# Reading a nanobody's grip on LptC, one substitution at a time

## The starting design and how it sits

The target is LptC, the periplasmic protein of the LPS export machinery, here from a Myxococcales bacterium. It helps pass lipopolysaccharide toward the outer membrane of Gram-negative bacteria.

Target sequence: MRRLLRPLPLLAFVLASGCIFQNVGSEEKLRDAVMGYNDETRWNRMDLAQQRVVPTRRGEFRLRHHRWGREFQIADMDILDVQVSGEDQENAISIVQIRWYDQRTMLIADTIVAQEWERVTGGYILVDEQVRDGNPTLLEIPENLRPGPDAEDEAEGESAADTEIEADA

The binder is a nanobody, a single antibody domain that reaches its target mainly through three loops, CDR1 to CDR3.

Starting design: EVQLLESGGGLVQPGGSLRLSCAASGRTSSIVFMAWFRQAPGKERELVSEILLNGVIIYADSVKGRFTISRDNSKNTLYLQMNSLKPEDTAVYYCNATTLGRGGKTDYWGQGTLVTVSS

Modelled complex:
């Protein structure tokens, strides 16, 4: 009890400072990841953006963004909401509205995406990004660039409500 | 786990209104999305409306301007106000909730409530 009563003023200073310093804002780290990713994709800095994507999904990320800054021009990107979930803030979702156009047609489109994040050492990493509303072409993998004939269908199906219907109890 | 119970379905004439309710119970604090789907006879289940985080709302084009989704968090209840009903709105309406936590996303479904629009 004496060790606890006097958590050693010097040791307490070090431990308290270290603990507080090590636990600086999970919310700040999430905000930085969400804002950084969306700024980087908006301005076609895909080499930076992909570093925020979980390694196993980076190939898919490149294929889904292949037309950005080329056929697709981003007119506006608005982060509508960011929320943590899980007992230790282990998961998060961001909701982003993207206004864009296909520069060949100049038709304005609107797409709402949900971005799923997981906590990792040092911040949050993107583990999934799916269209929730609007024009899904923004994130579709072109048929001639898919890594296999079944990957595009699974990604579209899992982002849509139909997959949820099959998964219901 | 989340349990969902729909109510409010019934028979109504064209142009009429109904209000569907979906009471959620269980681990409702992990819910990140709630939605209404419907399945008409001989058709696949389709999204009607969804409420995302902080009240971002999505409607199917076929119901925009006629249907209104809302959520009362104090009662853990999702509502669908359906106005100007048409015979093509006849379907079983299902409540859906998506949770996010350890193990990823999980979807929960109610048993459905029948809406019939006919003279």
């Amino acid at each position: 009890m004496r060790r606890l009563l006097r958590p050693l003023p010097l040791l307490a200073f070090v431990l308290a400072s270290g603990c507080i310093f090590q636990n600086v804002g999970s919310e700040e780290k999430l905000r930085d990841a969400v804002m950084g990713y969306n700024d980087e994709t908006r301005w076609n800095r895909m080499d930076l953006a992909q570093q925020r994507v979980v390694p196993t999904r980076r190939g898919e990320f490149r294929l889904r963004h292949h037309r950005w800054g080329r056929e697709f021009q981003i007119a506006d990107m608005d982060i509508l909401d960011v929320q943590v979930s899980g007992e230790d803030q282990e998961n998060a979702i961001s909701i982003v509205q993207i206004r864009w156009y296909d520069q060949r047609t100049m038709l304005i489109a609107d797409t709402i995406v949900a971005q799923e994040w997981e906590r990792v050492t040092g911040g949050y990493i993107l583990v999934d990004e799916q269209v929730r509303d609007g024009n899904p072409t923004l994130l579709e993998i072109p048929e001639n660039l898919r890594p296999g004939p079944d990957a595009e269908d699974e990604a579209e199906g899992e982002s849509a409500a139909d997959t949820e219907i099959e998964a219901d109890a | 786990e989340v349990q969902l119970l729909e109510s409010g379905g019934g028979l109504v004439q064209p142009g009429g209104s109904l209000r569907l309710s979906c009471a959620a119970s269980g681990r409702t604090s992990s819910i990140v999305f709630m939605a209404w789907f419907r399945q008409a006879p001989g058709k696949e289940r389709e999204l009607v409306s969804e409420i995302l985080l902080n009240g971002v709302i999505i409607y199917a084009d076929s119901v925009k301007g006629r249907f209104t989704i809302s959520r009362d968090n104090s009662k853990n209840t999702l509502y669908l106000q359906m106005n100007s009903l048409k015979p093509e709105d006849t379907a079983v309406y299902y409540c859906n909730a998506t949770t996010l936590g350890r193990g990823g996303k999980t979807d929960y479904w109610g048993q459905g409530t029948l809406v019939t629009v006919s003279s």

Residues are numbered sequentially along each chain, not by an antibody scheme. Nobody has measured binding for any of these designs: the structures and the outcomes alike are computed.

In the starting model, the binder sits mostly on strands of the target. Its CDR1 residues V32 and F33 lie against the target's I93, and F33 also meets R132. In CDR2, E50 forms a salt bridge with R132, while L52, L53, V56 and I58 cover a stretch that includes L80, I93, I95 and D133. In CDR3, L100 rests on N91 and I93, and its backbone hydrogen-bonds to S85. K105 lies close to R132, a residue of like charge.

Each step tries one substitution on the template, the best design so far.

## The CDR2 turn and the CDR3 glycine

Problem: Binder N54, in CDR2, hydrogen-bonds to the target's D81 and rests against it. What does N54R do, putting a long, positive side chain beside that acid?

Solution: It scores far above the template and is carried forward. R54 now forms a salt bridge with D81, its backbone hydrogen-bonds to the same residue, and its side chain hydrogen-bonds to the backbone of V82 while lying along Q83. The likely reason is charge: arginine can pair with D81 where neutral asparagine cannot.

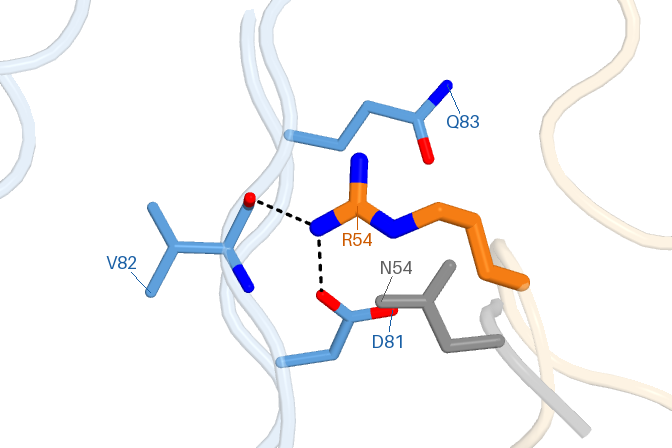
N54R beside the target's D81, V82 and Q83, with the old side chain gray, the new one orange and the target's residues blue. These views use one predicted model apiece and draw its polar contacts as dashes; some don't hold up in repeat predictions, and the text doesn't count them.

Problem: V56, also in CDR2, presses against the target's L80 and I95. V56T keeps nearly the same shape but swaps a methyl for a hydroxyl. Does that matter?

Solution: The calculation strongly disfavors it, and the template stays. The model finds no dependable placement for the variant, so there are no new contacts to read. Threonine's polarity probably suits these two greasy side chains less well.

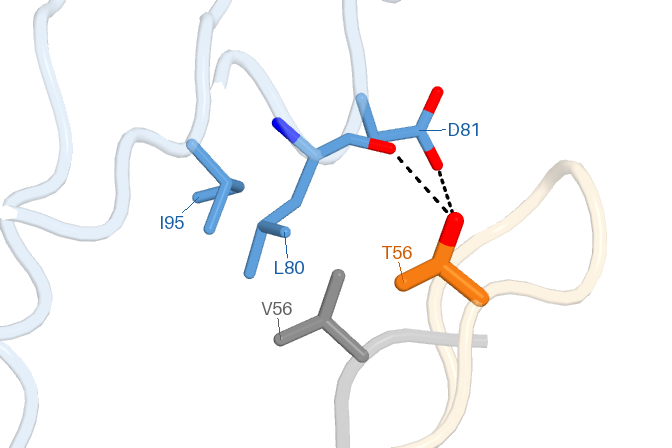
V56T near the target's L80, D81 and I95.

Problem: G101, in CDR3, only grazes the target's G86, E90 and N91. Can G101H make more of this spot with a larger, polar ring?

Solution: The variant scores below the template, which is kept. H101 itself makes only slight contact with N91 and E118. Nearby, R102 gains a salt bridge with E118, the backbone of G103 a hydrogen bond to E118, and K105 a salt bridge with D128. These gains don't explain the lower score; contacts alone leave it open.

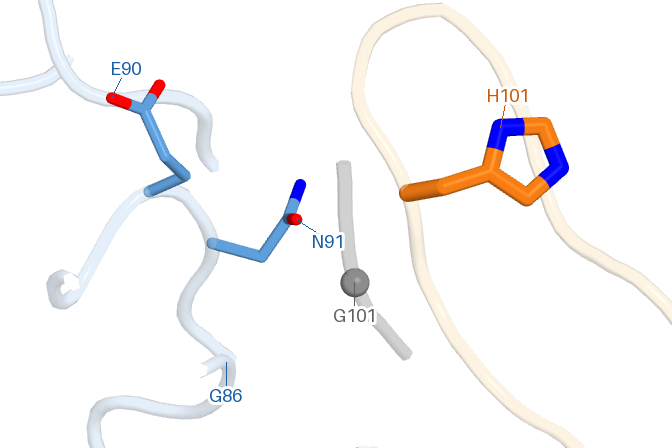
G101H near the target's G86, E90 and N91.

## Charge and grease along CDR2

Problem: R54 pairs with D81, hydrogen-bonds to the backbone of V82 and lies along Q83. How does the interface respond to R54S, which is short and uncharged?

Solution: The modelled interface deteriorates greatly, so R54 remains. S54 keeps a hydrogen bond to D81 and rests against it, but the salt bridge and the contacts with V82 and Q83 are gone. Neighbors move too: L52 loses R132, L53 loses D81 and I95, and F33 gains I95. Serine probably lacks the charge and reach this position rewards.

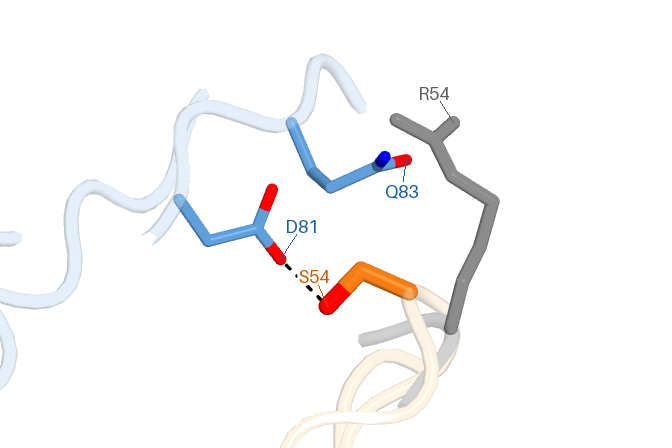
R54S at the target's D81 and Q83, with the old binder laid onto the new pose.

Problem: L53 is at the heart of CDR2's contact, touching the target's D81, V82, Q83, I93 and I95. With an acid among those neighbors, would L53K find a partner?

Solution: It falls far below the template and is dropped. No trustworthy pose emerges, so any pairing with D81 remains unseen. A likely cause is that lysine's charge sits poorly among V82, I93 and I95.

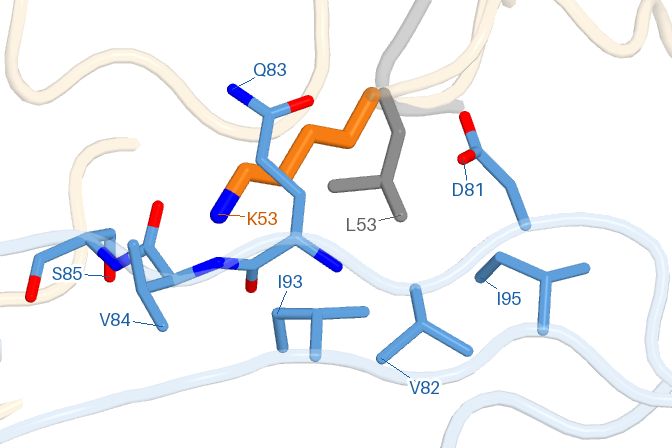
L53K, laid onto the earlier design's pose, with the target's D81, V82, Q83, V84, S85, I93 and I95.

Problem: I58, at the far end of CDR2, lies against the target's R132 and D133. I58M offers a side chain that is still greasy but longer and more flexible. Is it an even trade?

Solution: The template outscores this variant and stays in place. M58 still touches D133 but no longer R132. Isoleucine's compact shape may simply fill the spot better.

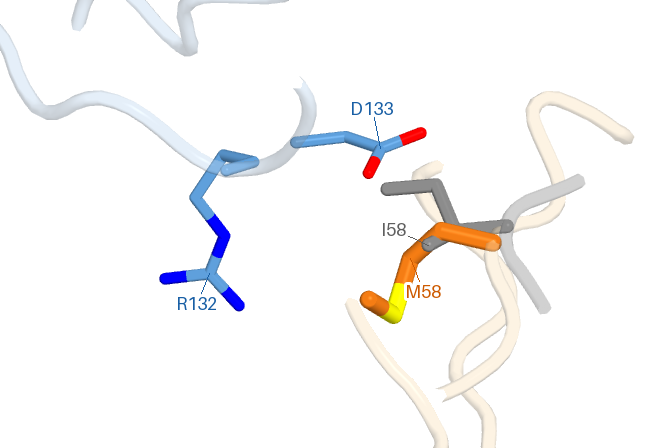
I58M beside the target's R132 and D133.

## The edge of CDR1 and the tip of CDR3

Problem: S29, in CDR1, has no steady contact with the target. Could S29F add one with a large aromatic ring?

Solution: The score drops far below the template's, and S29 is retained. The variant has no reliable modelled pose, and since S29 touches nothing steadily, the contacts cannot say why the change costs so much.

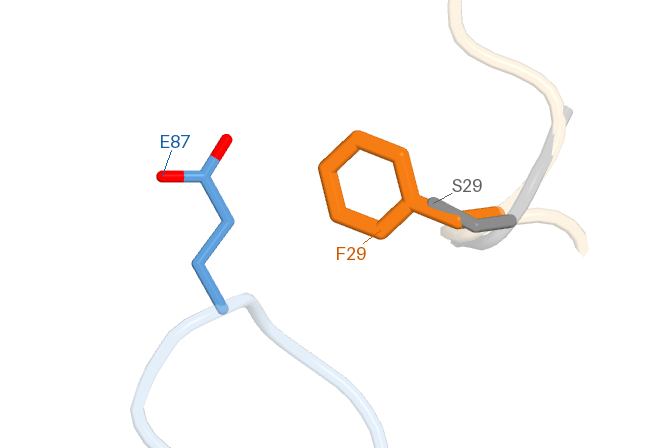
S29F near the target's E87, with the variant laid onto the earlier design's pose.

Problem: L100, in CDR3, rests on the target's N91, I93 and E116, and its backbone hydrogen-bonds to S85. L100V is just as greasy but one carbon shorter. Is that enough?

Solution: The calculation disfavors it by a wide margin, and L100 stays. The model cannot place the variant with confidence. Valine's smaller side chain probably leaves part of leucine's contact unfilled.

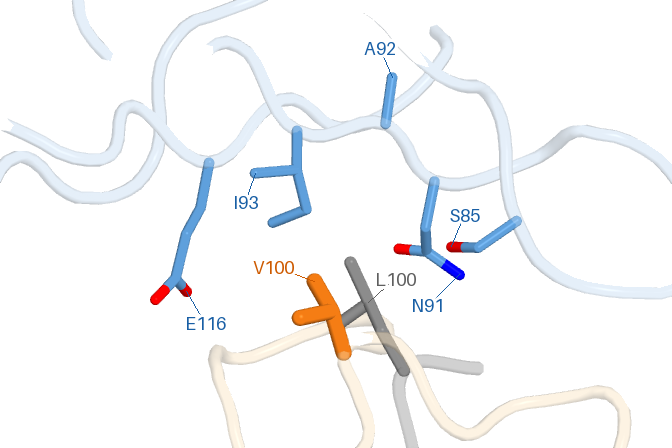
L100V with the target's S85, N91, A92, I93 and E116.

Problem: Back at G101, which grazes G86, E90 and N91, what does G101K do, bringing a positive charge close to an acid?

Solution: The modelled interface becomes worse, and the glycine is kept. The binder shifts its pose, and K101 only brushes N91 and E118. G103's backbone gains a hydrogen bond to E118, and K105 a salt bridge with D128. As with histidine here, the added contacts do not account for the loss.

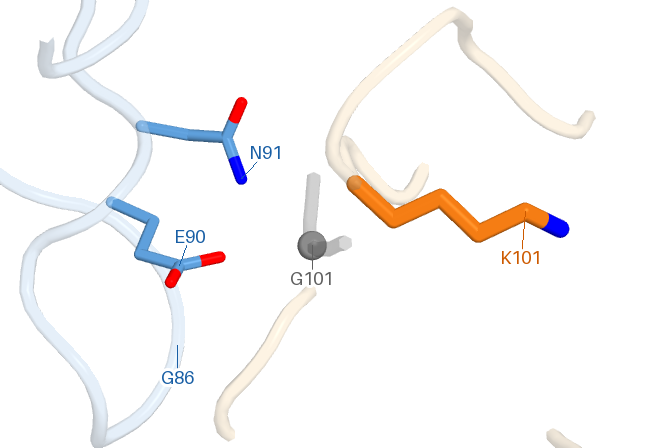
G101K near the target's G86, E90 and N91.

## The far end of CDR2 and its turn

Problem: I58 touches R132 and D133. Would I58Y, with its broad ring and hydroxyl, use these charged neighbors better?

Solution: This step ends far below the template, so isoleucine remains. The variant yields no clear pose. Tyrosine's bulk is a plausible cause, in keeping with the snug fit suggested for I58.

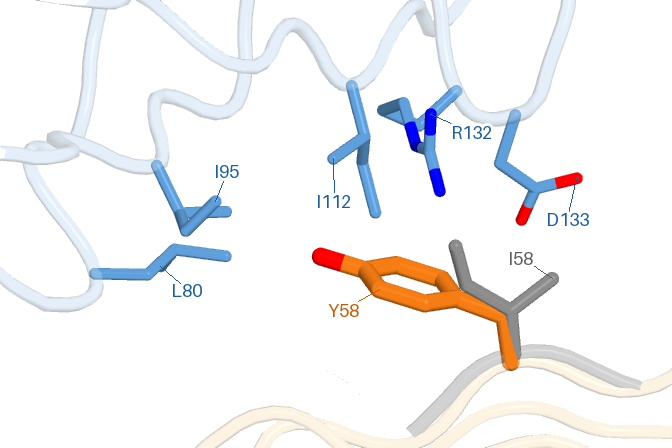
I58Y, laid onto the earlier design's pose, with the target's L80, I95, I112, R132 and D133.

Problem: G55 sits next to R54 in CDR2 and only skims D81. What changes with G55S, which adds a small polar side chain?

Solution: The substitution is favored by the calculation and joins the template. S55 skims D81 just as lightly as the glycine did, so the contacts do not show where the improvement comes from.

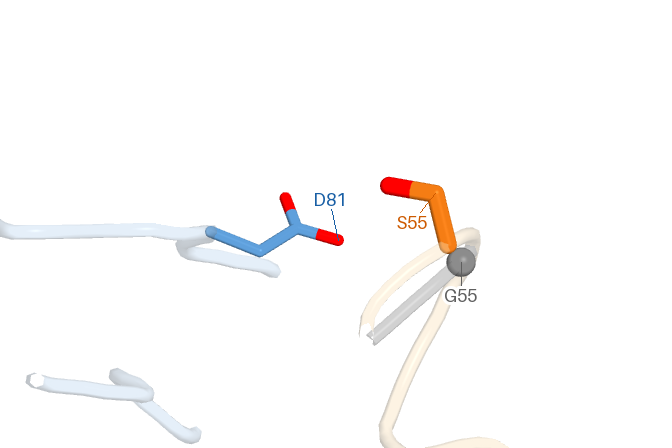
G55S beside the target's D81.

## Around R132, from all three loops

Problem: F33, in CDR1, lies against the target's I93 and R132. F33E gives up the aromatic ring for a negative charge facing that arginine. Is this a good exchange?

Solution: The variant scores lower, and F33 stays. E33 does form a salt bridge with R132, but contact with I93 is lost, and L100 lets go of E116. Glutamate probably cannot replace the greasy surface of the ring, and E50 already pairs with R132.

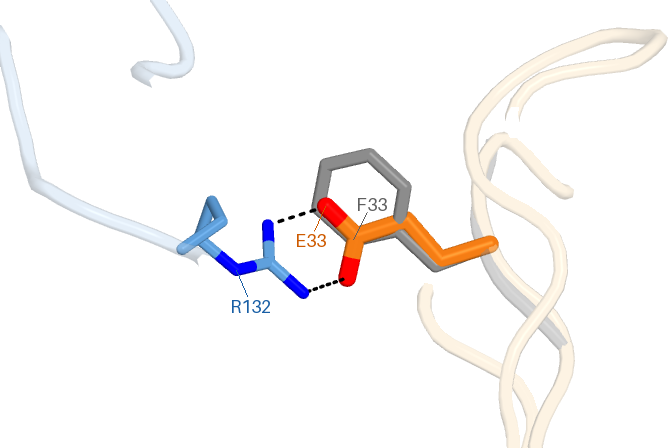
F33E at the target's R132, with the old binder laid onto the new pose.

Problem: R54 holds D81 through a salt bridge and a backbone hydrogen bond, and its side chain hydrogen-bonds to the backbone of V82. Can R54K, equally positive, stand in for it?

Solution: The two score about level, and the template keeps its arginine. K54 retains both links to D81 but not the hydrogen bond to V82. The shared positive charge probably matters most here.

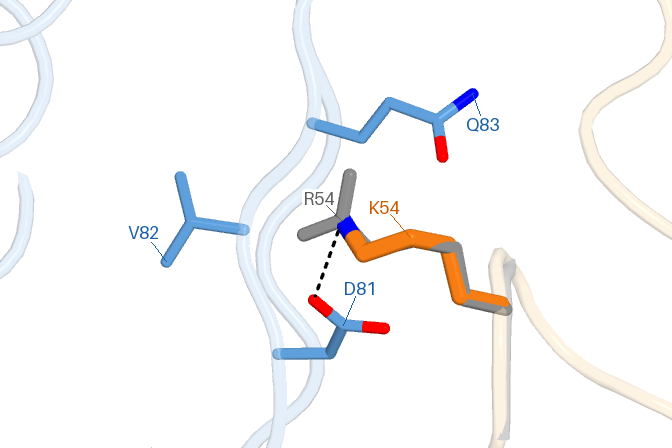
R54K with the target's D81, V82 and Q83.

Problem: L52, in CDR2, rests against the target's I95 and R132. L52I has the same atoms in a different arrangement, branching closer to the backbone. Does shape alone count?

Solution: The modelled interface deteriorates sharply, and L52 is kept. The pose shifts: I52 touches I93 instead, L53 loses V82, and L100 loses E116. With size and polarity matched, side-chain shape is the likely cause.

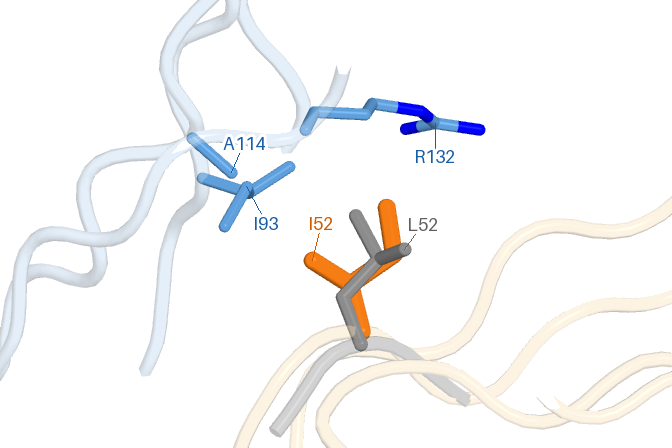
L52I near the target's I93, A114 and R132, with the old binder laid onto the new pose.

Problem: K105, in CDR3, forms a salt bridge with the target's E116 but also lies near the like-charged R132. K105L removes both the attraction and the repulsion. Which weighs more?

Solution: The score slips below the template's, so the lysine stays. L105 makes only faint contact with I93 and E116. Losing the charge pairing with E116 probably costs more than escaping R132 gains.

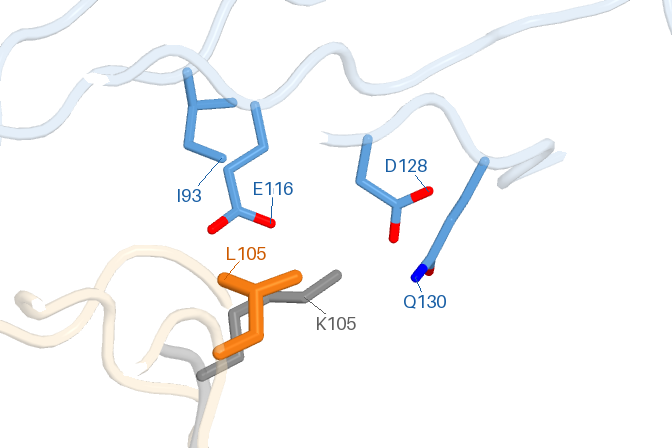
K105L with the target's I93, E116, D128 and Q130.

## CDR2 once more

Problem: I58 still rests against R132 and D133. How does I58W, the largest side chain tried here, fare?

Solution: It scores far below the template and is set aside. Again the model offers no firm pose. Tryptophan's size is the probable obstacle.

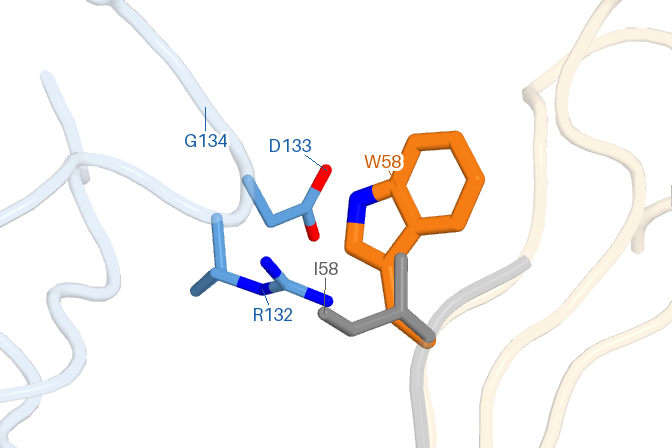
I58W, laid onto the earlier design's pose, with the target's R132, D133 and G134.

Problem: S55 skims D81 beside R54. Would S55R add a second positive charge to good effect?

Solution: The calculation strongly disfavors it, and S55 remains. No settled pose is found, so the contacts are silent. Arginine may be too bulky for this spot.

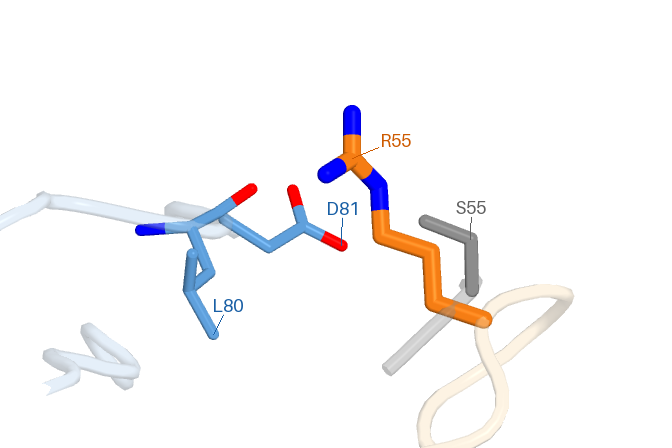
S55R, laid onto the earlier design's pose, with the target's L80 and D81.

The best design overall is therefore the starting nanobody with N54R + G55S, predicted to be far better than the start.

Final design: EVQLLESGGGLVQPGGSLRLSCAASGRTSSIVFMAWFRQAPGKERELVSEILLRSVIIYADSVKGRFTISRDNSKNTLYLQMNSLKPEDTAVYYCNATTLGRGGKTDYWGQGTLVTVSS

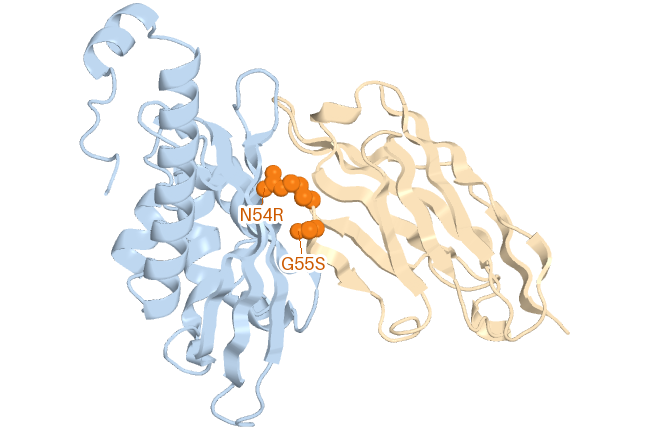
The whole final complex, with the target pale blue, the binder pale orange, and the side chains that differ from the start shown as orange spheres.

## What this target wants from a binder

The predictions favor a greasy CDR2 surface framed by well-placed charges. L52, L53 and V56 cover the target's L80, V82, I93 and I95, and even close relatives at 52 and 56 score far lower. Position 58 favors compact isoleucine over methionine, tyrosine or tryptophan.

Opposite D81, position 54 wants a long, positive side chain: arginine and lysine come out level, while asparagine and serine trail far behind. Next to it, position 55 favors serine over glycine and tolerates arginine poorly, for reasons the contacts leave unclear.

In CDR1, F33 is preferred for its greasy ring. In CDR3, L100 needs its full length, and K105 its charge opposite E116. E50 pairs with R132 and V32 rests on I93, but neither was varied, so their importance is untested.

The predictions advise against placing charge or polarity in the greasy center, adding bulk at 29, 55 or 58, and replacing G101 with histidine or lysine. New contacts alone are a poor guide: several variants gain salt bridges and still score lower.